# Side-chain swaps in a minibinder against a methyltransferase domain-containing protein

Target, a methyltransferase domain-containing protein: MTAHNNLEEYRDPINYDLEFGGETRKYQFYLEWAQAAAGEVLELACGTGLTTLPLAQAGIAMTGVDIASSMLAYARVKAGNLPVEFIEADARTFRSDKKFAMIYLTGNAFQAFLSDEDQAALLSTVYHHLEPGGRLIFETRNPAGTDLSDEGETGWGQFIDSDGNVVKVSGTQTYDAERSIMHWVTYRDWGYKRTESRIDCRFTAYAALTELLTRYGFRIEHQYADWDRTPFTPSSPLLISVCKKS

Starting minibinder: MTMEEMIRKTLFILDDDQYKQFKSIDDFEDFLEASEENNIKEFLIIYFDLDEEEYREVAYETFKVLQERKQ

Here is the predicted structure of the unmutated complex.
Amino acid sequence: MTAHNNLEEYRDPINYDLEFGGETRKYQFYLEWAQAAAGEVLELACGTGLTTLPLAQAGIAMTGVDIASSMLAYARVKAGNLPVEFIEADARTFRSDKKFAMIYLTGNAFQAFLSDEDQAALLSTVYHHLEPGGRLIFETRNPAGTDLSDEGETGWGQFIDSDGNVVKVSGTQTYDAERSIMHWVTYRDWGYKRTESRIDCRFTAYAALTELLTRYGFRIEHQYADWDRTPFTPSSPLLISVCKKS
Amino acid sequence: MTMEEMIRKTLFILDDDQYKQFKSIDDFEDFLEASEENNIKEFLIIYFDLDEEEYREVAYETFKVLQERKQ
């Protein structure tokens, strides 16, 4: 078995931002909920702060937690004098005395928790750190609305790196239906070099996700199919869950 | 990663600060170490996988480039 630490995509935070930055609709959705929370907000799996920092710039009292030291180091550089606390920790075991009006995960980061034990530990962390009546908000890919078939290498897009090079992105996907885990392999091609990185993501069906959230003390307030708050349907590829601490 | 590549990425990270006037290498190093919360030195060490001596070389070579731009 070739094991990896599921962190290969996060080794190059500069190029990560250049490839994945700029999601205006997602940013606006989380900002609106953070403003409504009217308190301190925690982002788990915050990475380089692509969502954390704009919310902080808009006046939200933000804390970010991530396990990847290089991602957080870059987030801190980008923050400059902005008063954002970044904590290097494992979201499954992270504990502090601070409580938050809202906790969120974005970039489908919930799917990085690959086992029932991992998902339970994450939800325990969230429950512990929410104020009474506080909210958990996150998005996942809905397996019923996702093409999970195995695919050989296909083009996925491109980006411009920090040196101005066009980098072509391609990859493969292989779905382990028994474990509900997608194995993505991504290739990034500069022409003169080509790199490979792997990421595994667990897909949790709508009914299982609802049962899990209820079991760990959350009441689902809303489920949306899109950042404009379109109601979720079973065939929707995106599931955005807005939950309250019971 | 080559020294030239490390200098370019360091200048990229500096962004608008690459145009600041630094009086000396000590002044530049103080800037890179400004606070625990935004310590550019720490990021460079992690990102380039450097020891302290290698970091100082990258900082010095970057400072030389900044001084050349001044002329």

Every structure and outcome here is computed, and none comes from a laboratory measurement.

## Round 1: Phe12Thr

According to the structural model, Phe12Thr sharply decreases binding relative to the starting design, our first baseline. Phe12, in the binder's first helix, rests against target Ile14, Leu18 and Ser162. With threonine, the binder cannot be placed reliably, probably because a small polar side chain cannot cover this largely hydrophobic patch.

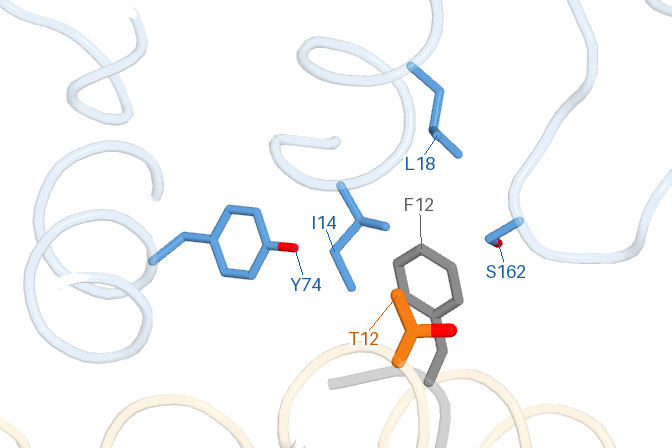
Phe12Thr, with the old side chain in gray, the new one in orange, and target Ile14, Leu18, Tyr74 and Ser162 in blue. The close-ups each come from a single predicted structure, whose polar contacts are dashed; only those that persist from model to model count as bonds in the text.

## Round 2: Tyr60Lys

In simulations of the complex, the Tyr60Lys variant binds about as favorably as the baseline. Neither side chain at this helix 5 position keeps in contact with the target, which may explain the indifference. The swap is not kept.

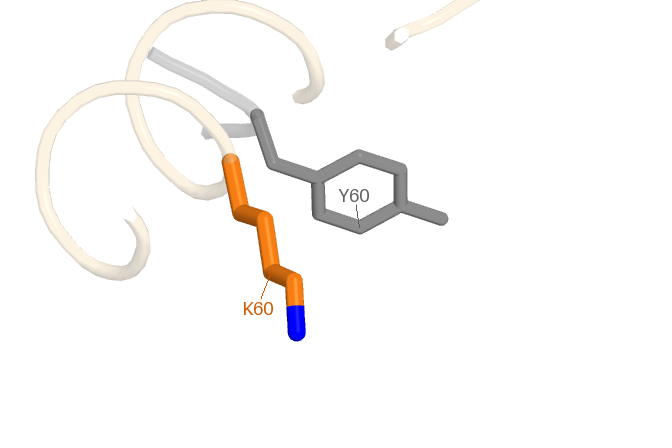
Tyr60Lys, with no target residue near enough to draw.

## Round 3: Asp16Asn

Compared with the baseline, the binder carrying Asp16Asn shows essentially no change in predicted affinity. The swap removes a negative charge from a loop position that has no lasting target partner before or after. Asp16 stays.

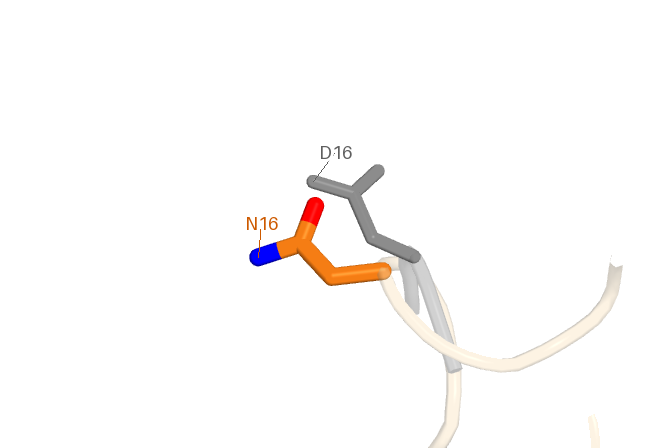
Asp16Asn, with no target residue within drawing range.

## Round 4: Arg8Tyr

The model says Arg8Tyr greatly weakens the interface. Arg8, in helix 1, forms a salt bridge with target Asp163. Neutral tyrosine cannot reproduce that charge pairing, a likely reason the variant finds no convincing bound arrangement.

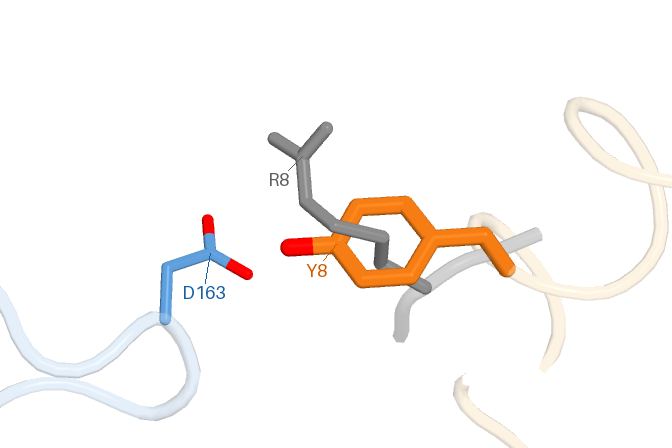
Arg8Tyr laid onto the earlier design's pose, beside target Asp163.

## Round 5: Asn39His

Asn39His improves predicted binding. Asn39, in the loop before helix 4, only grazes target Val77, whereas histidine lies against both Arg76 and Val77. Its broader ring plausibly covers more of the target helix, although binder Asn38 stops packing against target Gly80. This variant becomes the baseline.

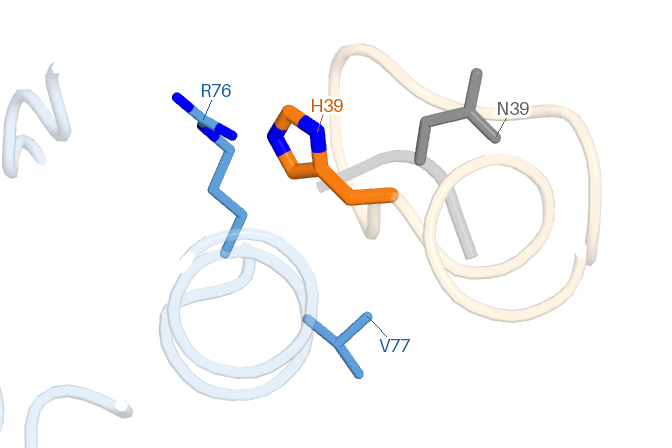
Asn39His with target Arg76 and Val77.

## Round 6: His39Val + Phe43Val

His39Val + Phe43Val is expected to make the binder hold the target far less well. His39 had rested on target Arg76 and Val77, while Phe43, in helix 4, spanned target Pro13, Ile14, Ala73, Tyr74 and Val77. No dependable complex emerges. Valines probably lack the reach of these rings, but the blame cannot be divided.

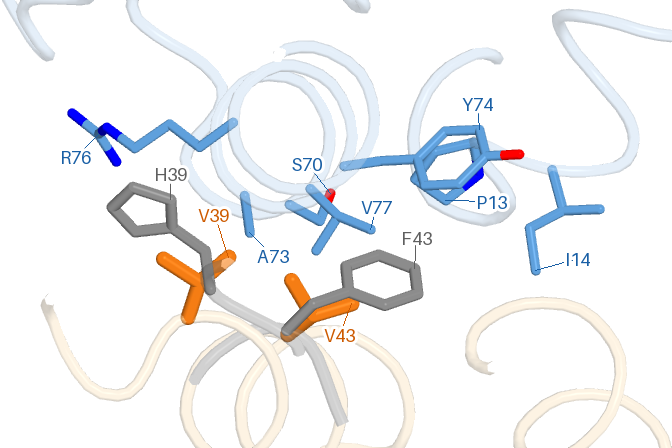
His39Val + Phe43Val with target Pro13, Ile14, Ser70, Ala73, Tyr74, Arg76 and Val77.

## Round 7: Lys9Glu + Tyr47Leu

According to the model, Lys9Glu + Tyr47Leu greatly decreases binding. In helix 1, Lys9 touches target Ile14 and hydrogen-bonds to Ser162. In helix 4, Tyr47 hydrogen-bonds to target Asp12 and covers Asp12, Pro13 and Ile14. The variant's placement is uncertain. Glutamate may be repelled by target Asp12 and Asp163, though this round cannot separate the swaps.

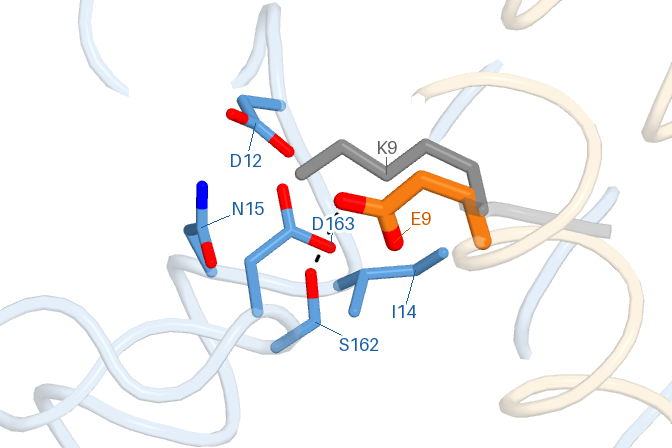
Lys9Glu with target Asp12, Ile14, Asn15, Ser162 and Asp163.

## Round 8: Phe43Tyr

In simulations, the Phe43Tyr variant binds much less favorably than the baseline. The ring still meets target Ala73, Tyr74 and Val77 but loses Pro13 and Ile14, and binder Tyr47 also loses target Ile14. Tyrosine adds only a hydroxyl, which may be costly to accommodate in such nonpolar surroundings.

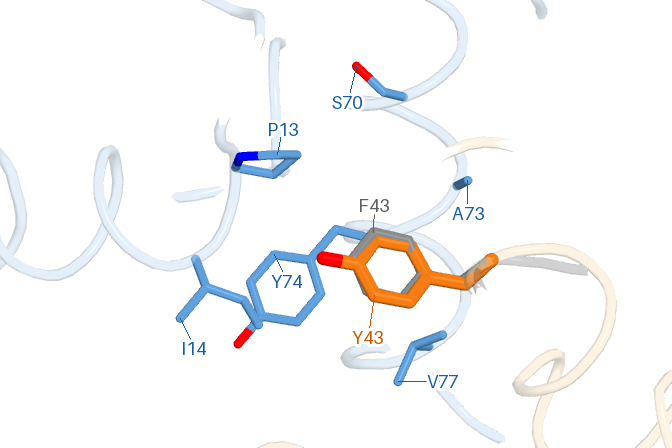
Phe43Tyr with target Pro13, Ile14, Ser70, Ala73, Tyr74 and Val77.

## Round 9: Tyr47Leu

Against the baseline, the binder carrying Tyr47Leu shows about the same predicted affinity. Leucine gives up the hydrogen bond to target Asp12 and merely brushes Arg11, Pro13 and Ile14. Binder Lys9 gains a salt bridge to target Asp12, perhaps compensating. This implicates Lys9Glu, alone or in combination, in round 7. Tyr47 stays.

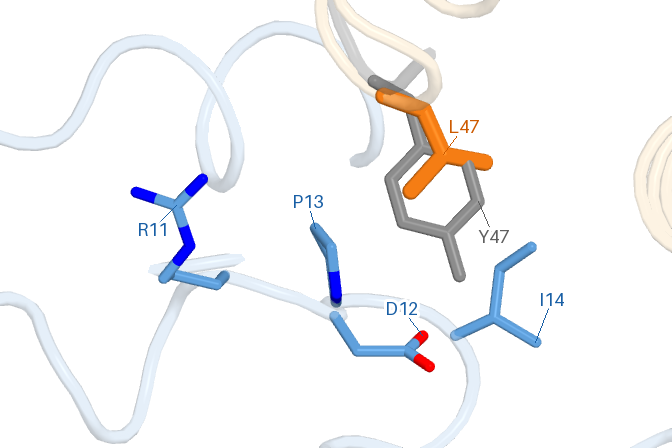
Tyr47Leu with target Arg11, Asp12, Pro13 and Ile14.

## Round 10: Lys9Thr + His39Glu

The model says Lys9Thr + His39Glu weakens the interface. The shorter Thr9 loses the hydrogen bond to target Ser162 and scarcely reaches Ile14, while Glu39 still lies against target Arg76 and Val77. The contacts point toward position 9, but neither swap is tested alone.

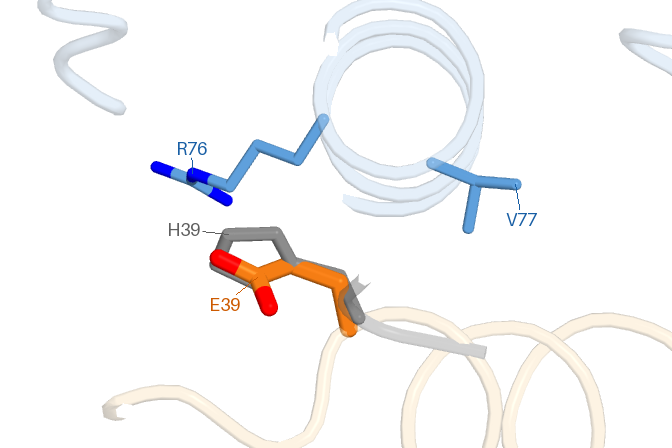
His39Glu with target Arg76 and Val77.

## Round 11: Lys9Ala + Phe43Glu

Lys9Ala + Phe43Glu severely weakens predicted binding, leaving no trustworthy placement. Alanine cannot make lysine's hydrogen bond to target Ser162, and glutamate puts a charge where Phe43 met nonpolar target residues such as Ile14 and Val77. Either could be responsible.

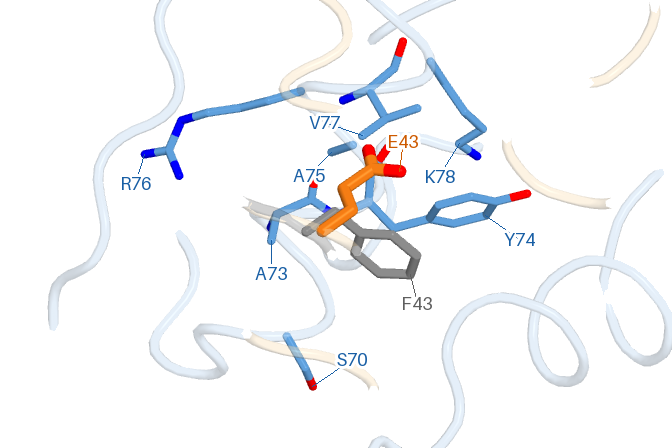
Phe43Glu laid onto the earlier design's pose, with target Ser70, Ala73, Tyr74, Ala75, Arg76, Val77 and Lys78.

## Round 12: Met6Lys + Ser35Leu

Met6Lys + Ser35Leu is predicted to make the design bind far better. Neither position, in helices 1 and 3 respectively, holds a target contact before or after. Instead, a binder loop engages: Gln18 hydrogen-bonds to the backbone of target Lys78, and Tyr19 packs against target Val77 and hydrogen-bonds to its backbone.

The swaps may alter how the binder settles, but the contacts do not show how, or which swap matters. Both enter the baseline.

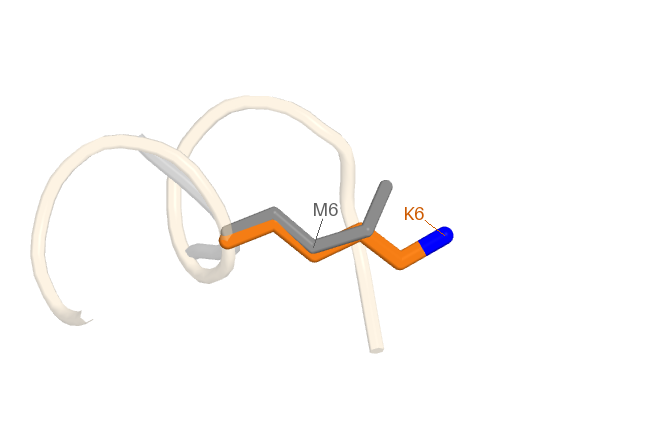
Met6Lys, with no target residue close enough to show.

## Round 13: Lys9Gln + Glu42Asp

According to the model, Lys9Gln + Glu42Asp strongly decreases binding. Gln9 preserves the hydrogen bond to target Ser162 but loses Ile14, and shortening Glu42 in helix 4 ends its faint contact with target Arg76. Binder Gln18 and Tyr19 also release the target, so the damage may be partly indirect.

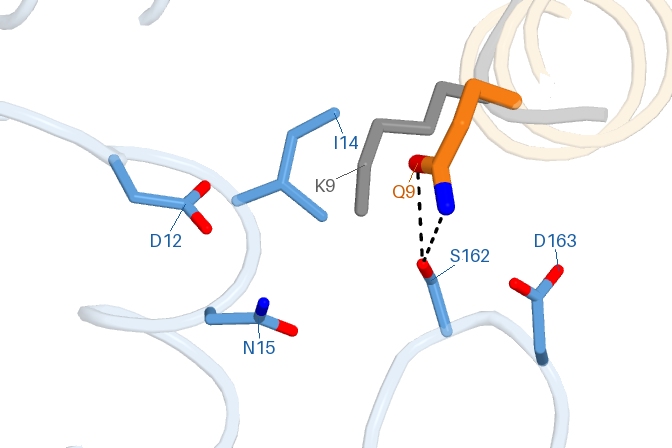
Lys9Gln with target Asp12, Ile14, Asn15, Ser162 and Asp163.

## Round 14: Gln18Tyr + Ile46Tyr

In simulations, the Gln18Tyr + Ile46Tyr variant binds far less favorably than the baseline. Tyr18 loses glutamine's hydrogen bond to the target Lys78 backbone. Tyr46, in helix 4, meets target Ser70 as isoleucine did, while binder Lys9 slips off target Ile14. Either bulky ring could be a poor fit.

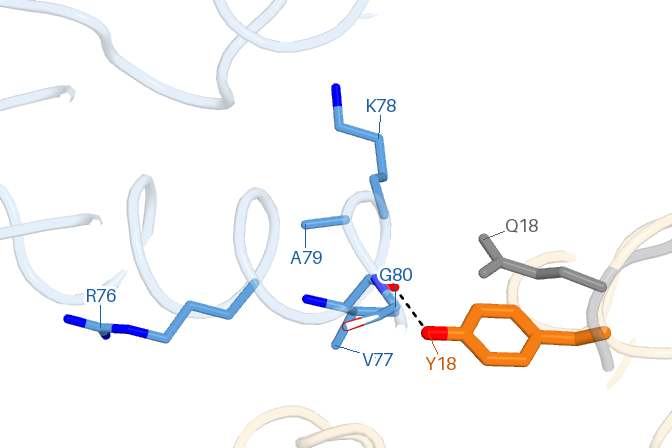
Gln18Tyr with target Arg76, Val77, Lys78, Ala79 and Gly80.

## Round 15: Tyr19Phe + His39Gly

Relative to the baseline, the binder carrying Tyr19Phe + His39Gly shows a loss of predicted affinity. Phe19, lacking a hydroxyl, neither bonds to nor packs against target Val77. Gly39 loses target Arg76 and only skims Val77. Binder Gln18 also loses its hydrogen bond and Arg8 its packing against target Asp163. A new contact between binder Ile13 and target Tyr74 apparently cannot compensate.

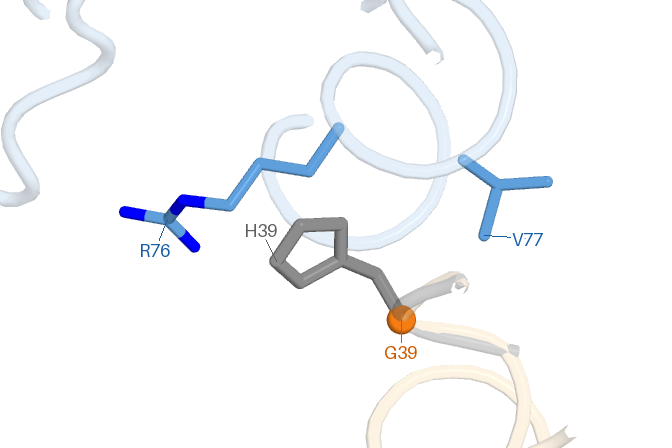
His39Gly with target Arg76 and Val77.

## Round 16: Phe43Tyr

The model says Phe43Tyr greatly weakens this baseline's interface too. This time the ring keeps its partners, and binder Ile13 gains target Tyr74. However, binder Lys9 loses target Ile14 and Ser162, and Tyr47 again loses Ile14. Both attempts suggest that accommodating the hydroxyl disturbs neighboring contacts.

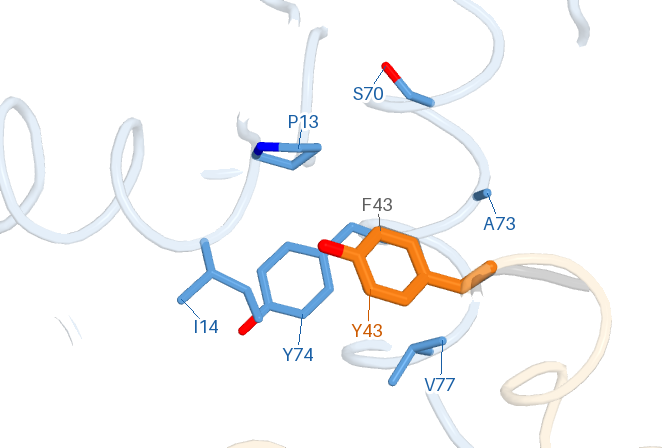
Phe43Tyr among target Pro13, Ile14, Ser70, Ala73, Tyr74 and Val77.

## Round 17: Ile13Ala + Asn38Trp

Ile13Ala + Asn38Trp weakens computed binding. In helix 1, Ala13 trades packing against target Ile14 for glancing contact with Tyr74 and Val77. In helix 3, Trp38 reaches target Gly80 and Asn81, where asparagine only brushed Val77.

Binder Arg8 and Lys9 also lose packing, and the Gln18 hydrogen bond moves from target Lys78 to Val77. The added contact at the edge seems insufficient to offset these losses.

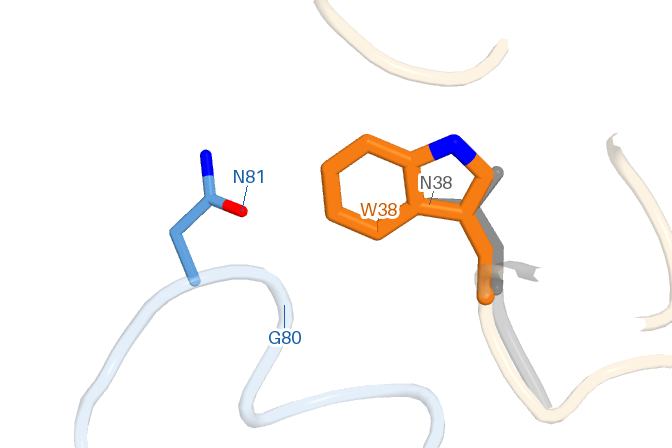
Asn38Trp with target Gly80 and Asn81.

## Round 18: Tyr47Leu

Tyr47Leu is predicted to make this baseline bind worse. As in round 9, leucine makes only light contact and binder Lys9 pairs with target Asp12. Now, although binder Ile13 gains target Tyr74, Lys9 leaves target Ile14, and Gln18 and Tyr19 lose their hydrogen bonds to the target backbone. The earlier baseline lacked those bonds, which may explain why it tolerated the swap.

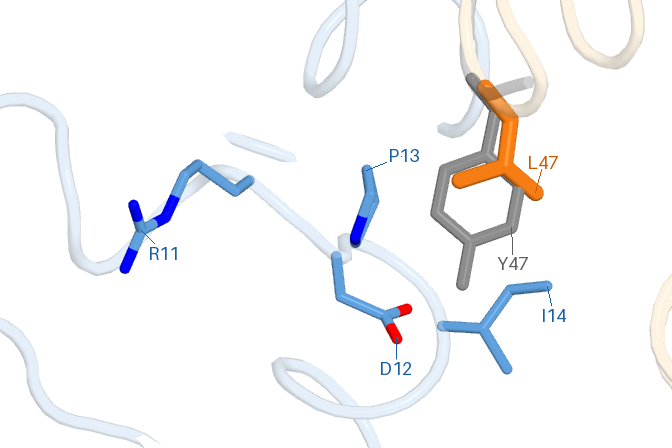
Tyr47Leu beside target Arg11, Asp12, Pro13 and Ile14.

## The resulting design

The best design is the round 12 baseline, carrying Met6Lys + Ser35Leu + Asn39His. It is predicted to bind far better than the start, with a confidently modelled interface.

Final sequence: MTMEEKIRKTLFILDDDQYKQFKSIDDFEDFLEALEENHIKEFLIIYFDLDEEEYREVAYETFKVLQERKQ

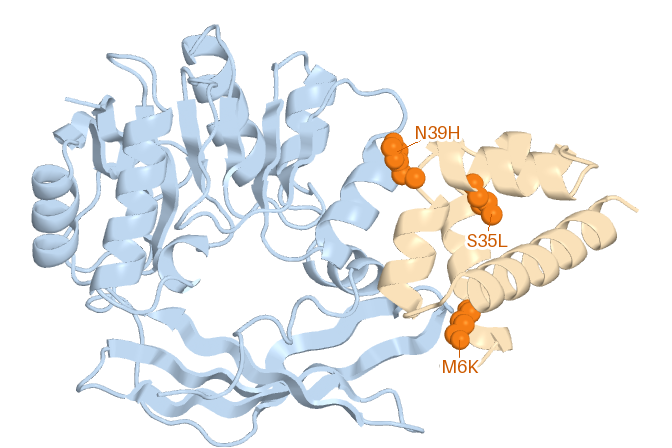
The final complex, with the target pale blue, the binder pale orange, and side chains that differ from the start as orange spheres.

## What this target wants

The predictions favor a hydrophobic center: binder Phe12 and Ile13 against target Ile14, and binder Phe43 bridging from there to the target helix around Val77. Binder Ile40 and Ile46 add packing against target Val77 and Ser70, though neither is tested alone.

Around that center, they favor a positive Arg8 opposite target Asp163, a long Lys9 reaching target Ile14 and Ser162, and Tyr47 bonding to target Asp12. They also favor the His39 ring against target Arg76 and Val77, and hydrogen-bond donors at binder positions 18 and 19, which reach the target backbone once Lys6 and Leu35 are present together.

The predictions argue against a small polar residue at binder position 12, losing the charge at 8, or adding even a hydroxyl at 43. Every variant replacing Lys9 also fares worse, though always alongside another swap. Avoid assuming that a swap tolerated on one baseline will be tolerated on the next.